# Mutating a minibinder against a Sphingomonadales VOC family protein

A tryptophan, able both to pack against hydrocarbon and to donate a hydrogen bond, marked the chosen site on this VOC family protein from Sphingomonadales. It lay in a patch of strands bordered by loops rich in aromatic residues and proline. Every structure and outcome described here was computed rather than measured.

Target sequence: MTPIQFVASANHDEARDFYSNTMGFELTDDSPFALEYDTGNGMLRVQKVEQLTPHPFTALGWAVDDIAAARDRLAERGAGFASYDFLEQDERDIWTTPDGAQVCWFRDPDGNTLSLTQFPV

Starting 69-residue minibinder: GEFLDAEQVKRLVIELLDIFFAGKRMSRREKAREIRKFAELGVKYLRRNGISEREIERAVREIFDHFLN

A model of the two together, with the target as the first chain:
């Protein structure tokens, strides 16, 4: 079974640029109702909506082998990373769990929260 | 960082615990211990920012219920 991830956007042109160029996903369809992407590990469906109120917790997340490198590539492409006062995040806004998992959060053009996670080896 | 209300802090703490628990076998007692540790980060933040004890208790209860019920 191949997963389908879903997120909503009220800023469709900006979302198309973000998921195509910042994230580097392949656009496979652009209809009045959604953008569809091949992420290399499943489909992402960006639902076209009139308005939305995003949450501060992860809507989409990816496991990565090297979070610092992935974070830096996204930042170079314009991604903005979240800082939370109750977490001890490093200079890349990366938080480390007690057992060594690492997480950072960033936002798409609609303010949806996305995250990267590097699990401990 | 930005101000977070009790609902937002609760949801973020749940996310942190989901990451921490991923791929681990833990007893109910072990989970409860870790939930308390992570929740305390949120509790300290909410108290510092003037959130009522009633609201804080509700958020903590909901975190425990999410993982243990």
């Amino acid at each position: 079974m191949t997963p389908i991830q879903f997120v909503a956007s009220a800023n469709h042109d900006e979302a198309r640029d973000f998921y195509s160029n910042t994230m580097g996903f392949e656009l496979t369809d652009d209809s009045p109702f959604a953008l569809e992407y091949d992420t290399g590990n499943g489909m992402l469906r960006v639902q076209k909506v009139e308005q939305l109120t995003p949450h501060p917790f992860t809507a989409l997340g990816w496991a990565v082998d090297d979070i610092a490198a992935a974070r830096d590539r996204l930042a170079e492409r314009g991604a903005g990373f979240a800082s939370y006062d109750f977490l001890e995040q490093d200079e890349r806004d990366i938080w480390t769990t007690p057992d060594g998992a690492q997480v950072c959060w960033f936002r798409d053009p609609d303010g949806n929260t996305l995250s990267l996670t590097q699990f401990p080896v | 960082g930005e101000f977070l209300d009790a609902e937002q802090v609760k949801r973020l703490v749940i996310e942190l615990l989901d990451i921490f628990f991923a791929g681990k076998r833990m007893s109910r007692r072990e989970k409860a211990r870790e939930i308390r540790k992570f929740a305390e980060l949120g509790v300290k933040y909410l108290r510092r920012n003037g959130i009522s004890e009633r609201e804080i208790e509700r958020a903590v209860r909901e975190i425990f219920d999410h993982f243990l019920n």

That tryptophan was the target's Trp105. The binder's first helix lay across it, with further contacts from the second helix and nearby loops. Throughout, mutated residues belong to the binder and the partners they touch belong to the target.

## Round 1

The first variant was p.Ile19Tyr + p.Lys24Ile + p.Phe38Ser. Ile19 in the first helix had packed on Val103, loop residue Lys24 had formed a salt bridge with Asp99, and Phe38 in the second helix had rested on Trp95 and Pro98. Predicted binding was greatly reduced, and the variant could not be placed reliably. Losing a charge pair, losing an aromatic ring and crowding position 19 could each have contributed.

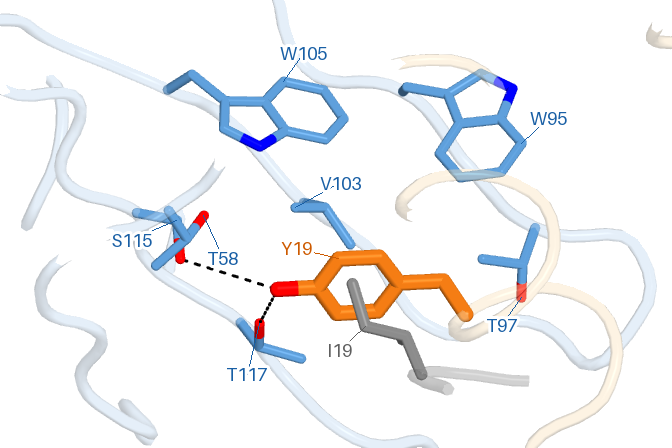
The p.Ile19Tyr site near target Val103, Trp105 and Thr117, with the old side chain gray, the new one orange and target residues blue. Only one of the repeated predictions is pictured each time, with dashes for its possible hydrogen bonds; the discussion ignores those that don't recur across predictions.

## Round 2

The mutation p.Leu41Trp replaced a second-helix leucine that only grazed Phe86. It was predicted to weaken binding and left the pose uncertain. The bulky indole may have been too large for this edge of the interface.

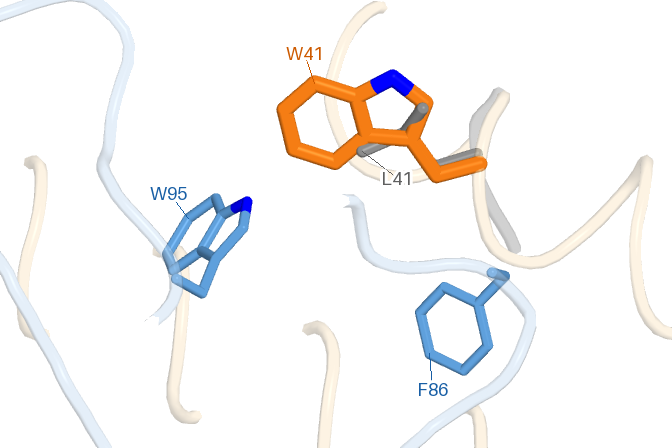
The p.Leu41Trp site with target Phe86 and Trp95.

## Round 3

Leu12, in the first helix, had packed against Tyr84 and Phe86 before p.Leu12Glu. Predicted binding fell sharply, and no dependable pose emerged. A carboxylate among these aromatic rings would probably lose its water without gaining a compensating partner.

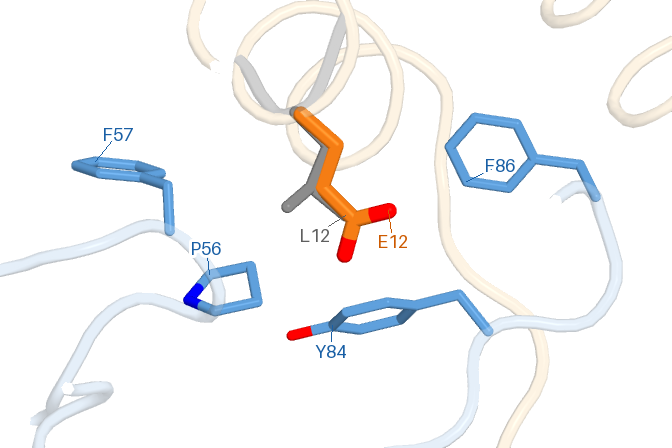
The p.Leu12Glu variant laid onto the earlier pose, with target Phe57, Tyr84 and Phe86.

## Round 4

Next came p.Glu2Phe + p.Leu12Phe + p.Leu16Met. Glu2, in the N-terminal loop, had brushed Ser83 and Asp85. Leu12 had sat on Tyr84 and Phe86, and Leu16, a turn further along, on Leu87, Trp95 and Trp105. Predicted binding was reduced, with no trustworthy pose. Both leucine replacements were hydrophobic, so shape may matter here as well, although the mutation at position 2 could also have been responsible.

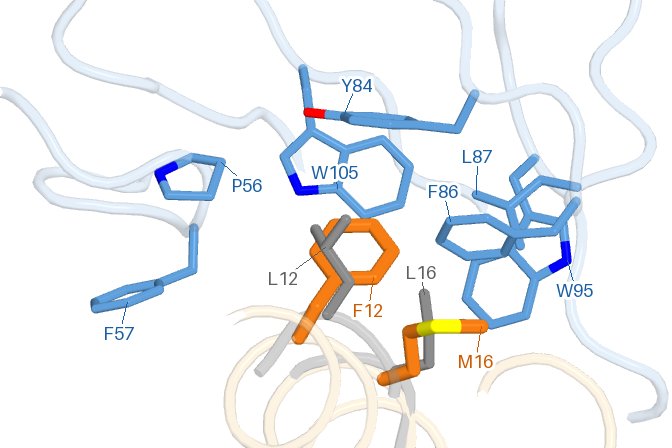
The p.Leu12Phe and p.Leu16Met sites with target Tyr84, Phe86, Leu87, Trp95 and Trp105.

## Round 5

This round combined p.Glu15Lys + p.Ile19Thr + p.Leu41Glu. Glu15, in the first helix, had hydrogen-bonded to Trp105 and to the backbone and side chain of Thr58. Ile19 had packed on Val103, while Leu41 had just reached Phe86. The combination was predicted to weaken binding severely, and its placement was unresolved. Lysine cannot accept hydrogen bonds as glutamate does, a plausible cause, but two hydrophobic side chains became polar at the same time.

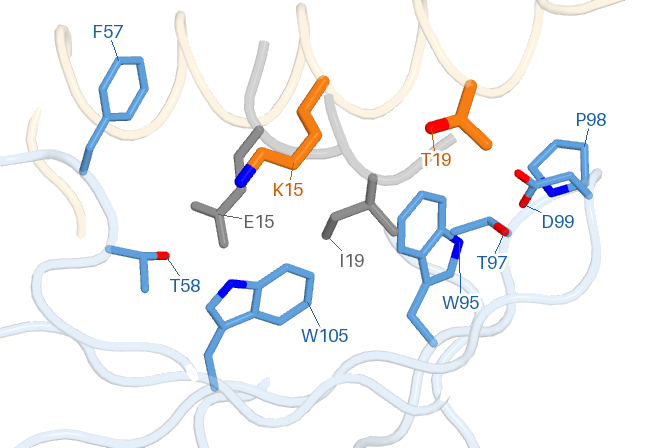
The p.Glu15Lys and p.Ile19Thr sites with target Thr58, Trp95 and Trp105.

## Round 6

In p.Leu4Phe + p.Lys24Met + p.Gly42Pro, the outgoing residues were Leu4, a loop residue on Tyr84 and Phe86; Lys24, paired with Asp99; and Gly42, at the fringe of Phe86. Predicted binding was reduced, and the model settled on no clear pose. Methionine cannot form a salt bridge, and proline may have distorted the second helix, but the effects could not be separated.

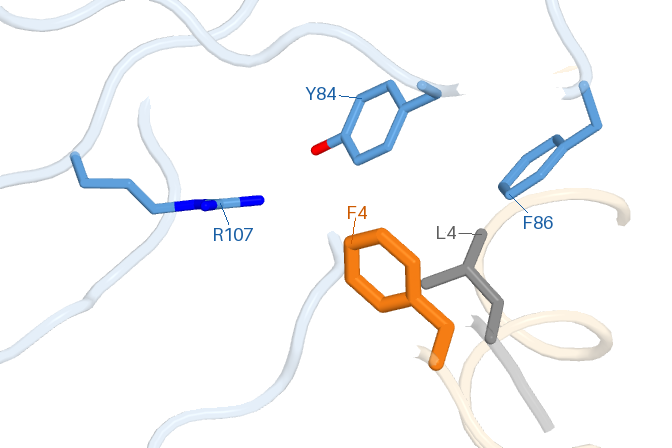
The p.Leu4Phe site with target Tyr84, Phe86 and Arg107.

## Round 7

The single mutation p.Phe20Met altered a first-helix residue that lay against Pro98 and Asp99. It was predicted to weaken binding. Met20 packed on Thr97 and Pro98 but no longer on Asp99, and the binder's Phe38 lost its contact with Pro98. A flat ring probably suits this proline-containing loop better than a flexible chain.

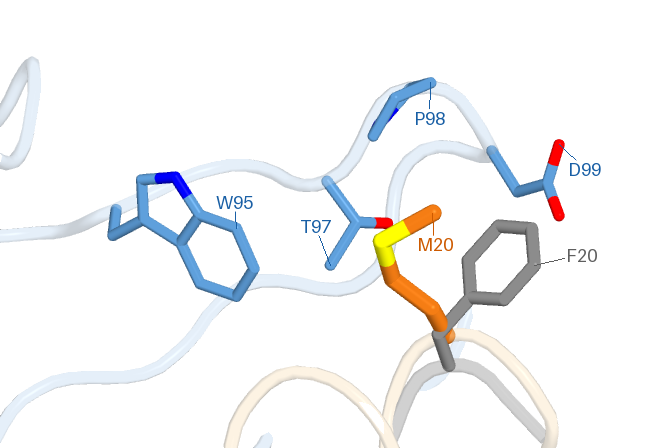
The p.Phe20Met site with target Thr97, Pro98 and Asp99.

## Round 8

With p.Leu4Glu, a charge replaced the loop leucine that packed on Tyr84 and Phe86. Predicted binding was essentially unchanged. Glu4 made no lasting target contact, and the binder's Phe38 left Pro98, but the binder's Phe3 now packed on Pro56, Tyr84 and Phe86. This neighbor appeared to stand in for the leucine, which a loop allows more easily than a helix. The starting design remained the best design so far.

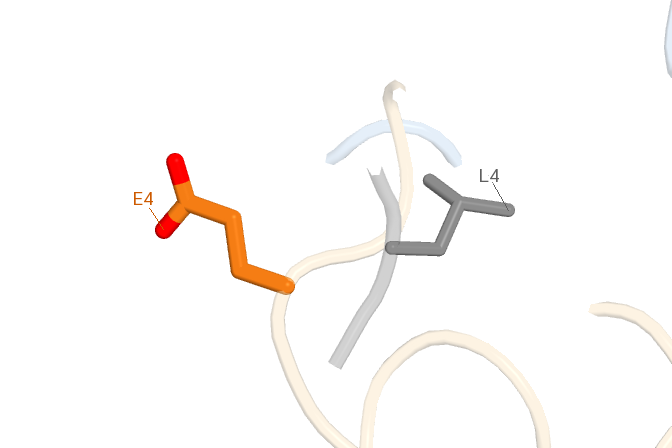
The p.Leu4Glu site, with the old binder laid onto the new pose and no target residue near enough to draw.

## Round 9

The salt bridge from Lys24 to Asp99 was the contact affected by p.Lys24Leu. Predicted binding was reduced, and the binder's position became uncertain. Made alone, this mutation suggested that the charge pair mattered, and that its loss may have contributed in rounds 1 and 6.

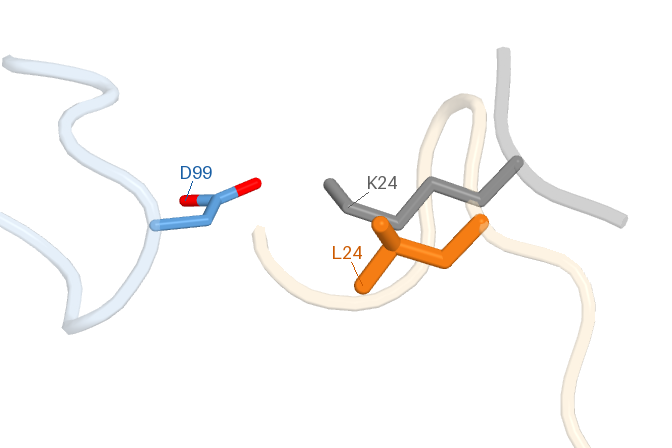
The p.Lys24Leu site with target Asp99.

## Round 10

Gln8, early in the first helix, had packed on Pro56 before p.Gln8Asp. Predicted binding was improved, making this the best design so far. Asp8 still packed on Pro56, so the contacts did not explain the gain. One possibility is that a short acidic side chain suits the start of a helix, where it complements the helix dipole.

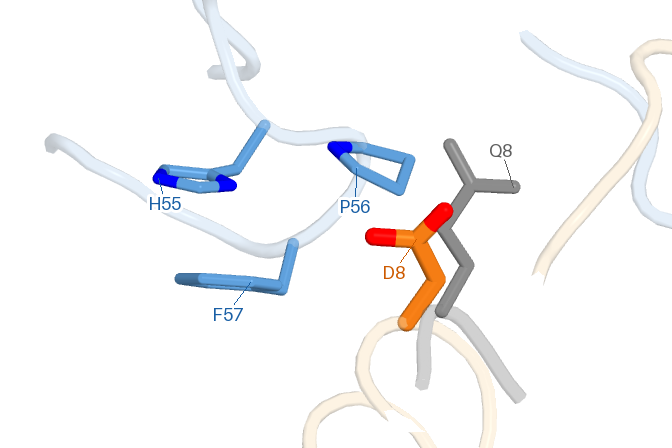
The p.Gln8Asp site with target His55, Pro56 and Phe57.

## Round 11

On the Asp8 background, p.Arg11Lys exchanged a first-helix arginine that lay against Phe57. The mutation was predicted to strengthen binding and was carried forward. Lys11 kept both the charge and the contact with Phe57. Its slimmer end may have fitted more easily beside the ring, though the contacts showed no clear cause.

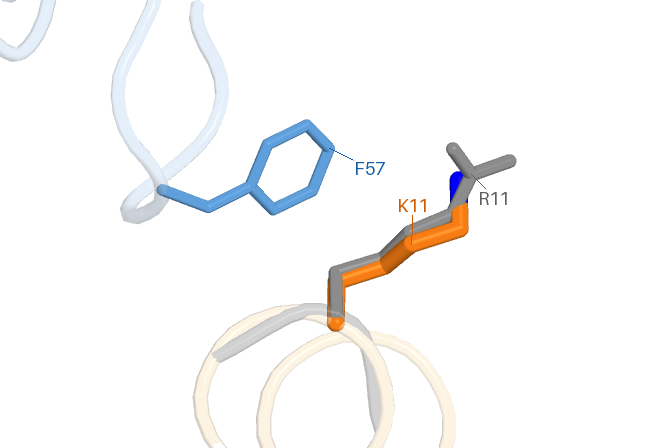
The p.Arg11Lys site with target Phe57.

## Round 12

Position 8, where aspartate rested on Pro56, changed again with p.Asp8Phe. The result was a large reduction in predicted binding. Phe8 reached Tyr84 as well as Pro56, and the binder gained packing from Val9 and Leu41 onto Phe86 and from Leu12 onto Trp105. However, its Leu4 left Pro56, its Leu12 left Phe57, and its Glu15 lost the hydrogen bond to the target's Thr58 backbone. The ring seemed to have shifted the helix, and the added packing did not make up for the contacts it displaced.

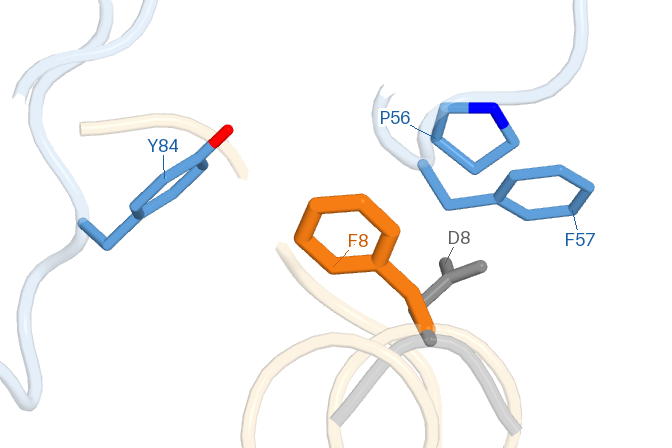
The p.Asp8Phe site with target Pro56, Phe57 and Tyr84.

## Round 13

At the N-terminus, p.Gly1Ser replaced a glycine whose backbone hydrogen-bonded to Asp85. Predicted binding stayed about level. Ser1 also hydrogen-bonded to Asp85, apparently an even trade, and the best design so far kept its glycine.

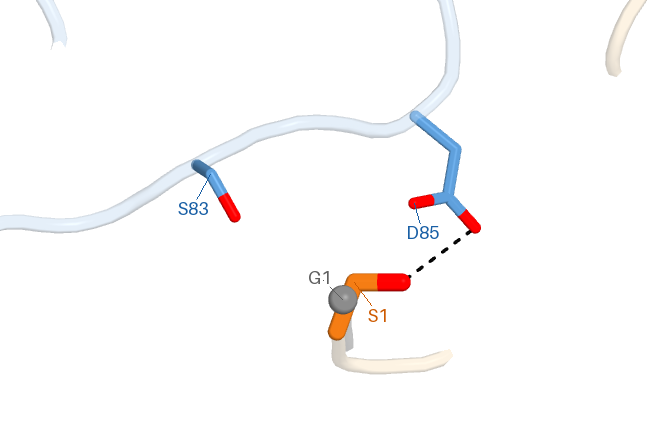
The p.Gly1Ser site with target Ser83 and Asp85.

## Round 14

The next variant carried p.Glu2Asp + p.Leu16His + p.Arg48Phe. By this stage Glu2 formed a salt bridge with Arg107. Leu16 packed on Leu87, Trp95 and Trp105, and Arg48 in the second helix skimmed Asp85. Predicted binding was much reduced, with no reliable pose to inspect. A polar histidine in the hydrophobic center was a likely cause, although the shorter Asp2 or the loss of charge at position 48 may have shared the blame.

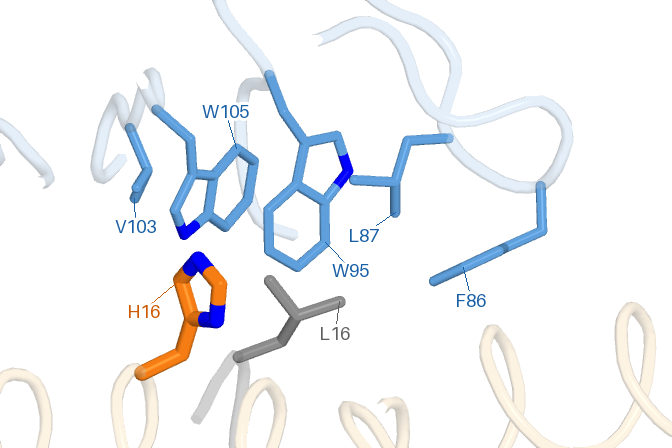
The p.Leu16His site with target Leu87, Trp95 and Trp105.

## Round 15

The mutation p.Lys11Gln removed the charge from the side chain lying on Phe57. It left predicted binding effectively unchanged and was not adopted in this round. Gln11 packed on the same ring, suggesting that the contact relied on the side chain's hydrocarbon stem more than on its charge.

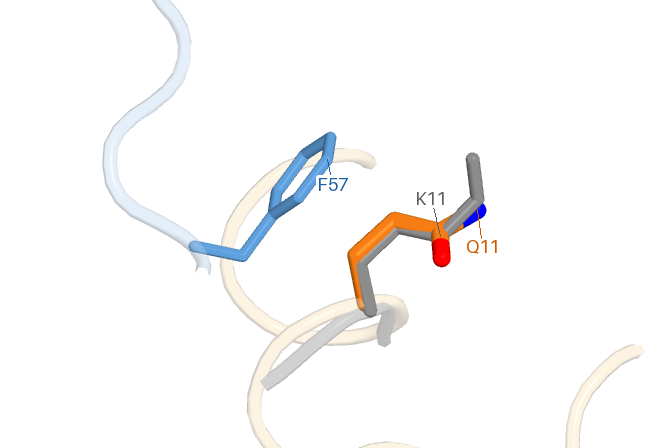
The p.Lys11Gln site with target Phe57.

## Round 16

Here the variant was p.Lys24Arg + p.Leu41Asn + p.Tyr45Glu. Lys24 had packed and paired with Asp99, Leu41 had lightly touched Phe86 and Leu87, and Tyr45 in the second helix had packed on Asp85 and Phe86. Together they were predicted to weaken binding greatly, and the pose could not be established. Arginine kept the positive charge, so suspicion fell more on glutamate replacing a ring beside the acidic Asp85, but no mutation was isolated.

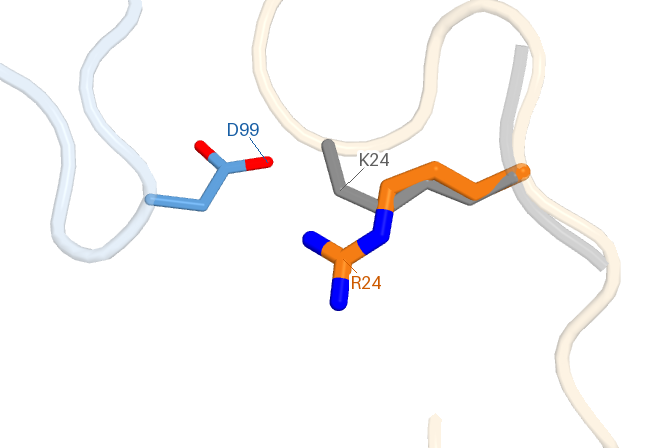
The p.Lys24Arg site, with the variant laid onto the earlier pose beside target Asp99.

## Round 17

This round brought together p.Asp5Thr + p.Lys11Gln + p.Phe20Tyr. Asp5, in the N-terminal loop, had no persistent target contact, Lys11 lay on Phe57, and Phe20 on Pro98 and Asp99. Predicted binding was improved, and all three mutations entered the best design so far. Thr5 stayed clear of the target, Gln11 remained on Phe57, and Tyr20 added Thr97 to its partners. Since p.Lys11Gln alone had been neutral, the gain more likely involved the other mutations. Tyrosine's wider coverage of the loop was a plausible contributor, but it was never tested alone.

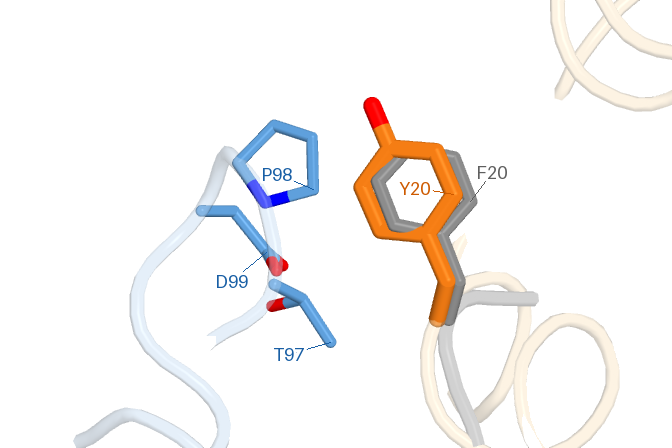
The p.Phe20Tyr site with target Thr97, Pro98 and Asp99.

## Round 18

Leu41, in glancing contact with Phe86 and Leu87, was exchanged by p.Leu41Met. Predicted binding showed no real change, and leucine was retained. Met41 touched the same residues just as lightly. Together with round 2, this suggested room for a medium-sized hydrophobic side chain but not for tryptophan.

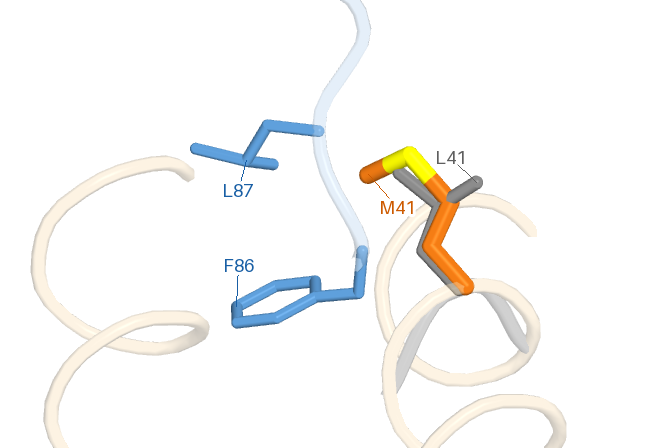
The p.Leu41Met site with target Phe86 and Leu87.

## The final design and what the target wants

The best design overall came from round 17 and differed from the start by p.Asp5Thr + p.Gln8Asp + p.Arg11Gln + p.Phe20Tyr. Its predicted binding was greatly improved over the starting design, and its interface was modelled with confidence.

Final sequence: GEFLTAEDVKQLVIELLDIYFAGKRMSRREKAREIRKFAELGVKYLRRNGISEREIERAVREIFDHFLN

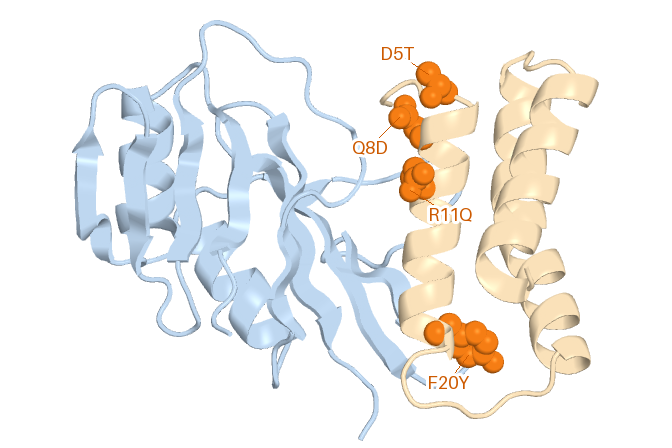
The whole final complex, with the target pale blue, the binder pale orange and side chains that differ from the start as orange spheres.

The predictions favored a hydrophobic stripe along the binder's first helix: Leu12 on the target's Phe57, Tyr84 and Phe86, Leu16 on Leu87, Trp95 and Trp105, and Ile19 on Val103 and Thr117. They also favored a ring at binder position 20, against the target's Thr97–Asp99 loop. From the binder's second helix, Phe38 covered the target's Trp95 and Pro98, and Tyr45 covered Asp85 and Phe86.

Polar contacts framed this core. The binder's Glu15 hydrogen-bonded to the target's Thr58 and Trp105, while its Lys24 and Glu2 paired with Asp99 and Arg107. Support for keeping Leu12, Lys24 and the ring at position 20 came from single mutations; positions 2, 15, 16, 19, 38 and 45 were changed only in combinations, so their roles were less certain.

At the binder's margins, the predictions favored a short aspartate at position 8 and lysine or glutamine at 11, and they tolerated the single changes tried at 1 and 4. They argued against a charge at 12, an uncharged hydrophobic residue at 24, and bulky aromatic rings at 8 or 41.